The target was a SnoaL-like protein from Celerinatantimonas.

Target sequence: MIIEHLKAQYQSLNTENLSALMALYTPDVEFRDPLHQISGQDQLRQYFEKLLTNTLSCEFEFHQSIIQNQQATLSWTMSFSHRQLNRQRPIHVEGCSWLRFNQLVYFHRDYFDVSTLLHDQLPLLGSFSKWLKNRSGQ

Starting minibinder: SNLLMSYDEFYRQAKDFADAMAAKVKREKGLGPDDEVSDEEIDQAMLEHDPDYFILLMAYYIAYQLQ

Nothing was measured in an assay: every structure and every effect on binding here was predicted by a model.

## Mutant 1: L3K, A59L, Y61P

L3K, A59L and Y61P together were predicted to make the binder far less potent than the baseline, the best design so far. No reliable pose emerged. L3 had touched the target's L35 and H36, A59 its L35 and L118, and Y61 its P123, F128 and W131. Proline may have disrupted the binder's third helix, but no mutation could be singled out.

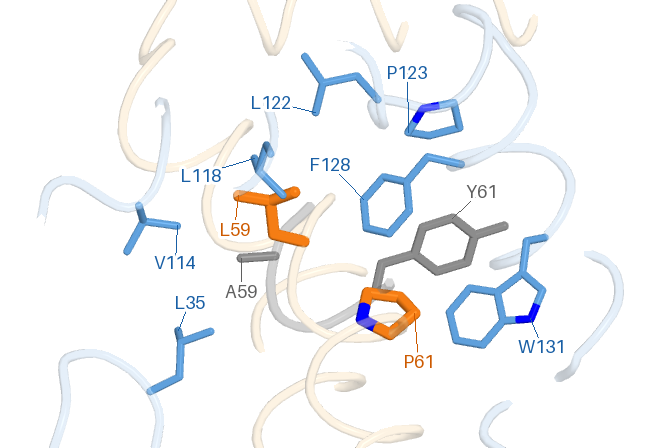
A59L and Y61P laid onto the earlier pose near target L35, L118 and W131, with old side chains gray, new ones orange and target residues blue. Dashes in these pictures mark polar contacts in a single prediction; a bond that most other predictions lack is treated as absent in the text.

## Mutant 2: A14R

Under A14R, the modelled interaction was strongly disfavoured, and the binder found no convincing placement. A14, in the first helix, had rested against the target's F128 and L132. That greasy spot probably lacked room for arginine.

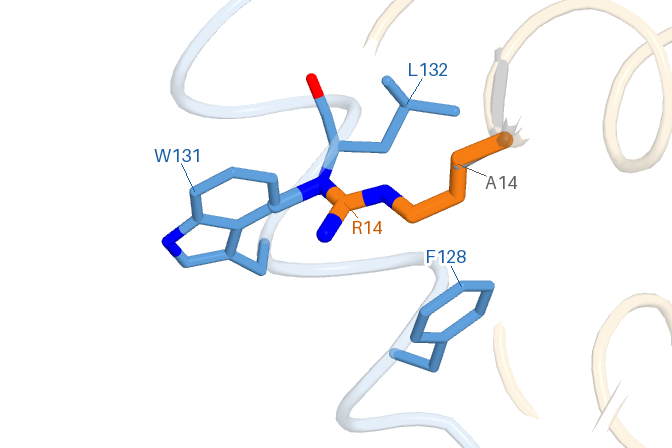
A14R beside target F128, W131 and L132.

## Mutant 3: D43S

With D43S, predicted binding weakened sharply. From the second helix, D43 had hydrogen-bonded to the target's backbone from G126 to S129, as aspartate often does where a helix begins. Serine kept only the bond to the S129 side chain and lost the packing on L125, G126 and F128. It probably offered too little in exchange.

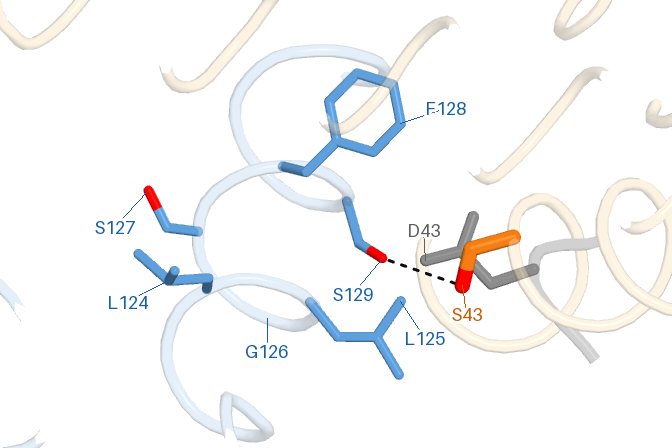
D43S beside target L124 through S129.

## Mutant 4: N2V, Y11M, A59S

Comparing N2V, Y11M and A59S with the baseline, the computed advantage went to the baseline. V2 preserved the backbone bond to the target's Q37. M11 reached the target's R135 but lost tyrosine's hydrogen bond to the L132 backbone, and S59 no longer touched its L118. Either loss could have contributed.

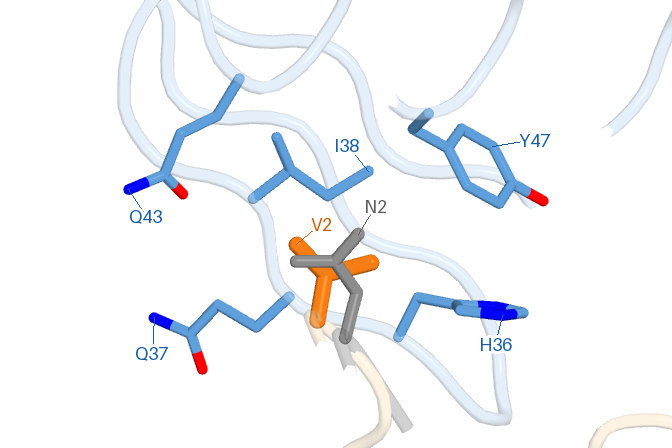
N2V near target H36, Q37 and I38.

## Mutant 5: L3Y, K15A, F54W

L3Y, K15A and F54W lowered the binder's expected potency. Y3 still lay on the target's L35 and H36, A15 still only grazed its L132, and W54 gained packing on its L122. These contacts did not explain the decline.

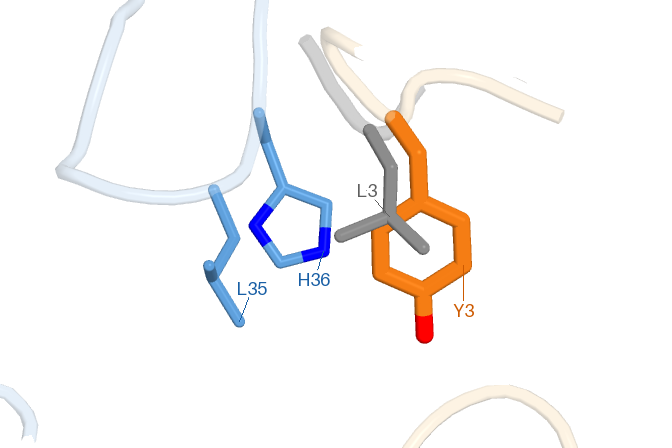
L3Y beside target L35 and H36.

## Mutant 6: F10W, D43Y, L66Y

Under F10W, D43Y and L66Y, the predicted interaction was disfavoured. Y43 traded aspartate's hydrogen bonds for packing on the target's F128 and L132. W10 lost the target's F128, while Y66 added its L85 and L124. The binder shifted, perhaps to accommodate the bulkier rings.

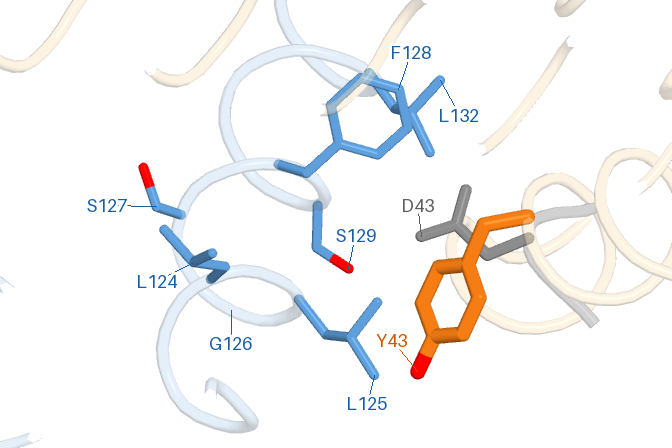
D43Y near target L125, F128 and L132.

## Mutant 7: A59I

With A59I, modelled binding fell steeply, leaving no dependable pose. Alanine had fitted against the target's L35 and L118. Isoleucine was also hydrophobic, so its branched bulk was the likelier problem.

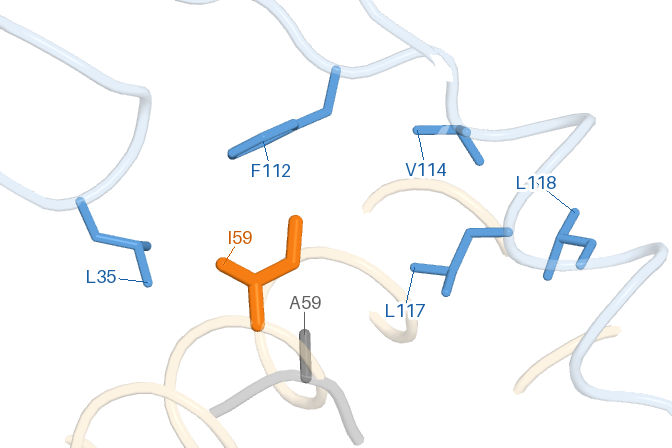
A59I near target L35, V114 and L118.

## Mutant 8: N2Q

Between N2Q and the baseline, the prediction favoured the baseline. In the binder's opening loop, glutamine kept both the backbone bond to the target's Q37 and the packing on its I38, so the contacts offered no explanation.

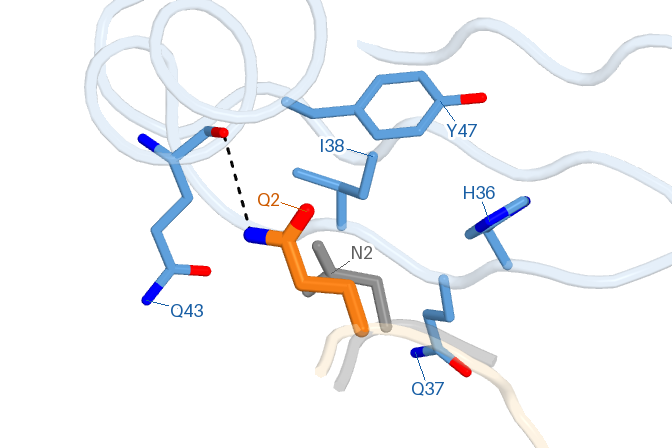
N2Q near target H36, Q37 and I38.

## Mutant 9: I55Y

I55Y was predicted to make the binder more potent. In the third helix, isoleucine had touched the target's S115 and L118; tyrosine touched S115 and L122. The binder's Q44 also met the target's L125. The broad ring may have covered this partly hydrophobic surface better. This mutant became the baseline.

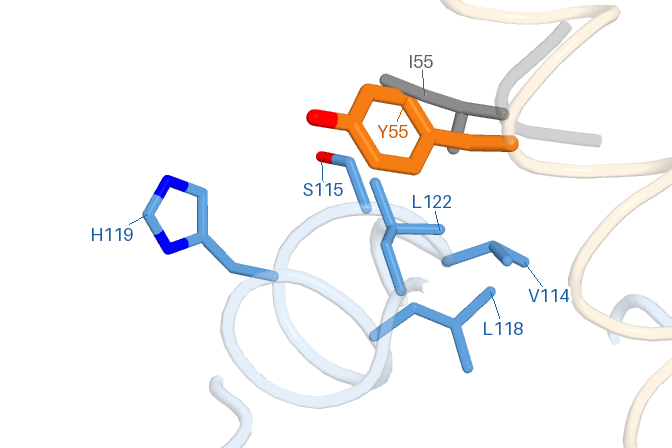
I55Y near target S115, L118 and L122.

## Mutant 10: L4Y, M46N, Y55S

Under L4Y, M46N and Y55S, the computed interaction was heavily disfavoured. Y4 added contact with the target's P34 and a bond to its H36 backbone. However, N46 left the target's F128, and S55 lost its L122, as did the binder's M58. Smaller polar side chains plausibly sacrificed more packing than Y4 supplied.

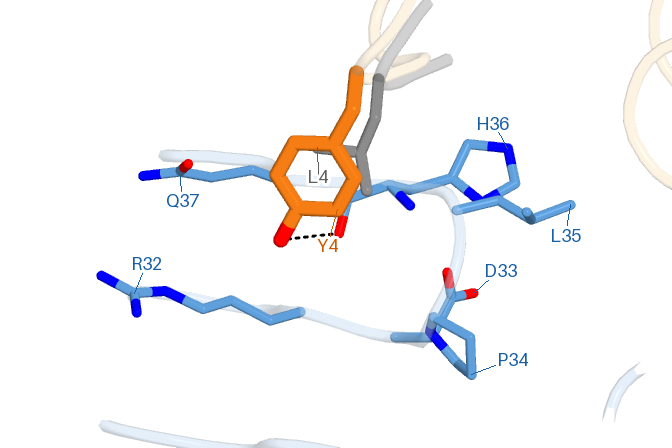
L4Y along target R32 through Q37.

## Mutant 11: A14M

With A14M, expected binding dropped sharply. Methionine added the target's W131 to alanine's partners, F128 and L132. Yet the binder's F10 lost the target's F128, and Y11 lost its bond to the L132 backbone, though it gained one to S136. The longer side chain seemed to displace its neighbours.

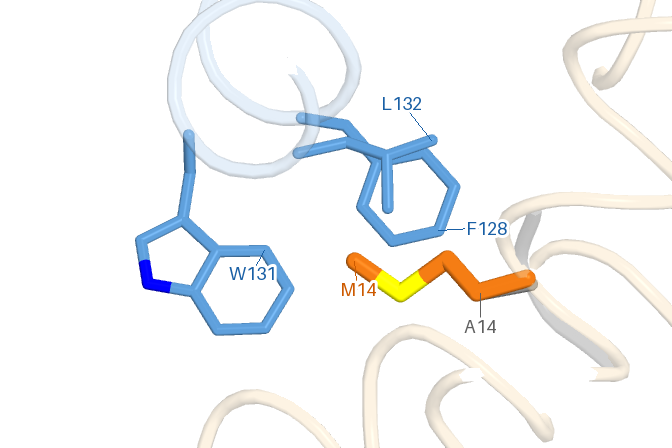
A14M beside target F128, W131 and L132.

## Mutant 12: A14L

Set against A14L, the baseline held the predicted advantage. Leucine also reached the target's W131, with the same losses at the binder's F10 and Y11. The penalty was smaller than methionine's, but all the substitutions suggested that position 14 had little spare room.

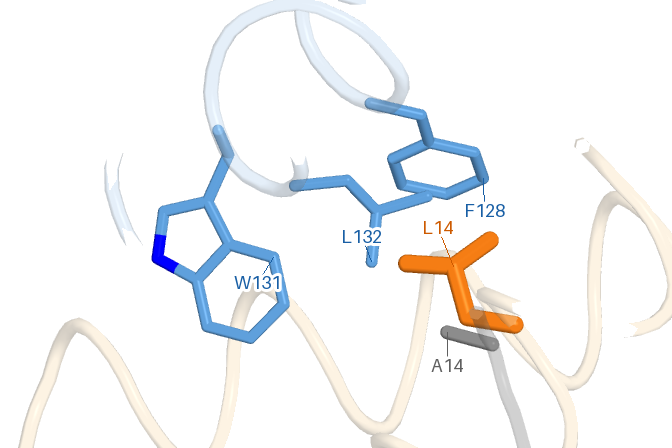
A14L beside target F128, W131 and L132.

## Mutant 13: A18F

A18F left the modelled potency about the same. Alanine had only brushed the target's S129 and L132. Phenylalanine packed on L132, but the binder's Y11 lost that residue and A14 lost the target's F128. Gains and losses may have cancelled, and the mutation was not kept.

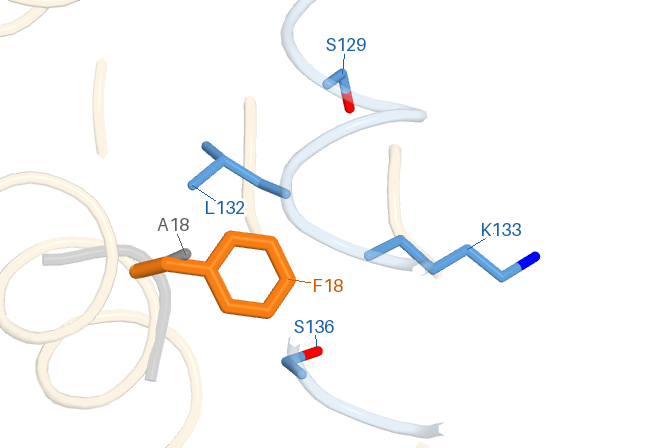
A18F near target S129, L132 and K133.

## Mutant 14: L4E, I62M, Q67S

Under L4E, I62M and Q67S, the predicted interaction was strongly disfavoured. E4 formed a salt bridge with the target's R32 and kept the backbone bond to its L35, but stopped packing on that leucine. Positions 62 and 67 had little contact before or after. An exposed charge pair may have been poor compensation for hydrophobic contact, though L4E was not tested alone.

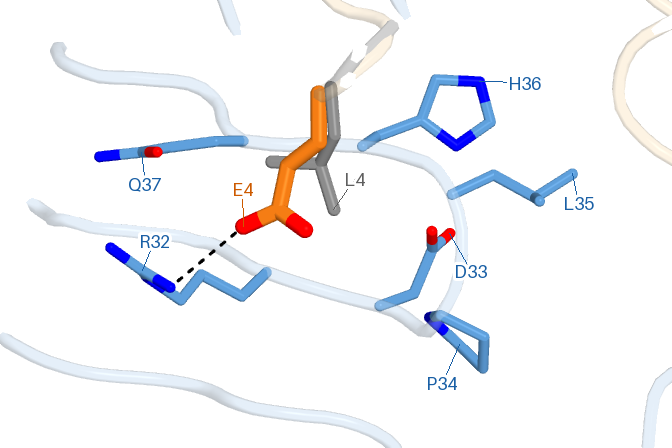
L4E near target R32, L35 and H36.

## Mutant 15: D8A, S38D, D43F

With D8A, S38D and D43F, computed binding weakened greatly, and no trustworthy pose remained. Neither D8 nor S38 had held a steady target contact. Suspicion therefore fell on F43, which was bulky and could not make aspartate's hydrogen bonds, although the others might have affected the binder's fold.

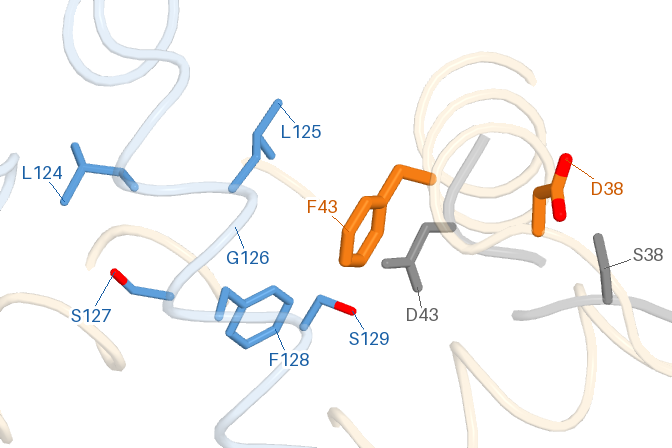
D43F and S38D, with target L124 through S129.

## Mutant 16: Y7F, Y60A, Y61L

Weighing Y7F, Y60A and Y61L against the baseline, the prediction favoured the baseline by a wide margin. The mutant had no credible placement. Y7 had touched the target's W131, Y60 its L35, and Y61 its F128 and W131. Replacing these tyrosines together probably undermined both patches.

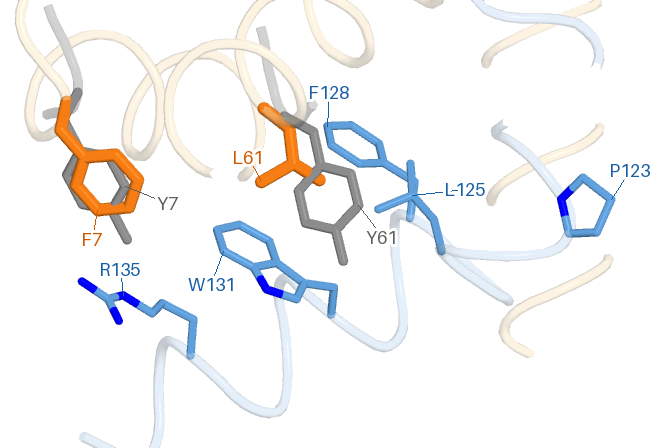
Y61L and Y7F near target F128 and W131.

## Mutant 17: L3E

L3E was expected to leave the binder far less potent, and yielded no reliable complex. Leucine had covered the target's L35 and H36. Glutamate's charge probably suited that surface poorly, as lysine's may have in mutant 1.

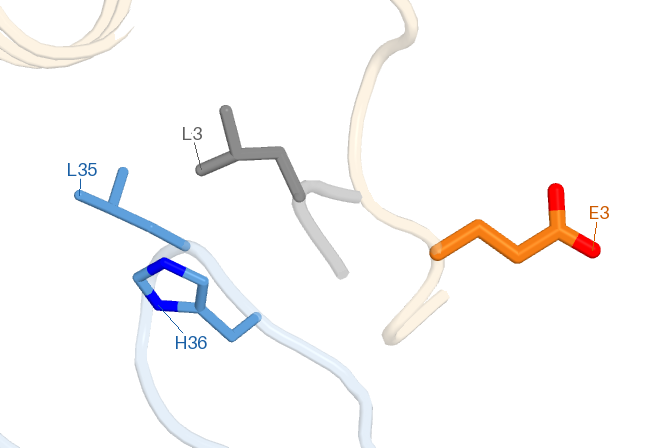
L3E laid onto the earlier pose beside target L35 and H36.

## Mutant 18: Y11E, K15V, D43L

Under Y11E, K15V and D43L, the predicted interaction was favoured. E11 gave up the target's L132 and S136 but kept W131 and formed a salt bridge with R135. V15 packed on the target's R135 and S136, where lysine had only skimmed L132. L43 lost aspartate's hydrogen bonds but still touched the target's L125, and the binder's A14 moved onto the target's W131.

Aspartate was therefore replaceable in this combination, perhaps because the new first-helix contacts compensated. No mutation could take individual credit, and all were carried forward.

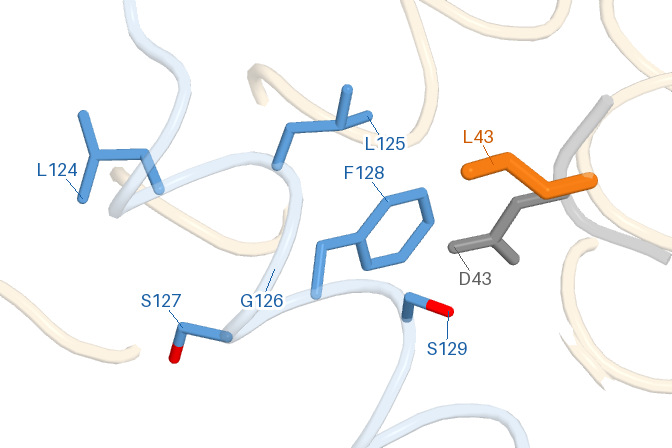
D43L beside target L124 through S129.

## What the target favoured

The best design carried Y11E, K15V, D43L and I55Y. It was predicted to bind far better than the starting binder, with a confidently modelled interface.

Final sequence: SNLLMSYDEFERQAVDFADAMAAKVKREKGLGPDDEVSDEEILQAMLEHDPDYFYLLMAYYIAYQLQ

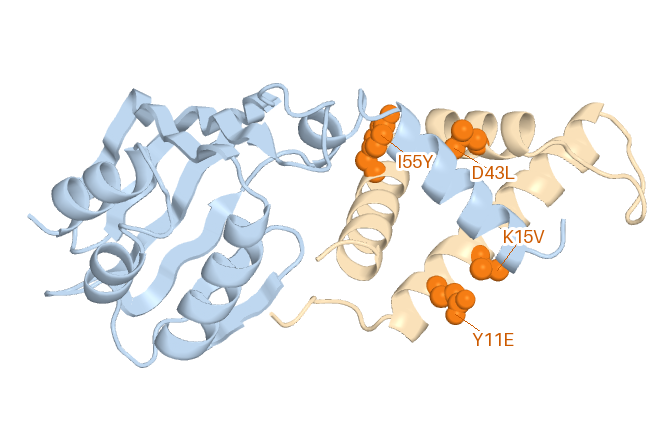
The final complex, with the target pale blue, the binder pale orange and the side chains changed from the start as orange spheres.

The predictions favoured hydrophobic cover on two target patches. Around the target's L35 and H36, the binder's L3 and L4 packed, helped at L35 by a small A59 and by Y60, while positions 2 and 4 made backbone hydrogen bonds. Along the target's stretch from S115 to L132, the binder placed Y55 on S115, L118 and H119, backed by F54, M58 and I62 on nearby nonpolar residues. The binder's Y7, F10, A14 and Y61 gathered around the target's W131, and M46 met its L132.

At the edge, the favoured design paired the binder's E11 and D39 with the target's R135 and K133, and set V15 against R135. Binder position 43 took aspartate or, alongside E11 and V15, leucine; serine and the mutants with aromatic rings there fared worse.

The predictions argued against enlarging the binder's A14 or A59, charging position 3 or lengthening N2. Less certainly, because the mutations came in groups, they argued against charging position 4, putting small polar residues at 46 and 55, or removing the rings at 60 and 61. Extra contacts often brought no predicted gain when existing ones were lost.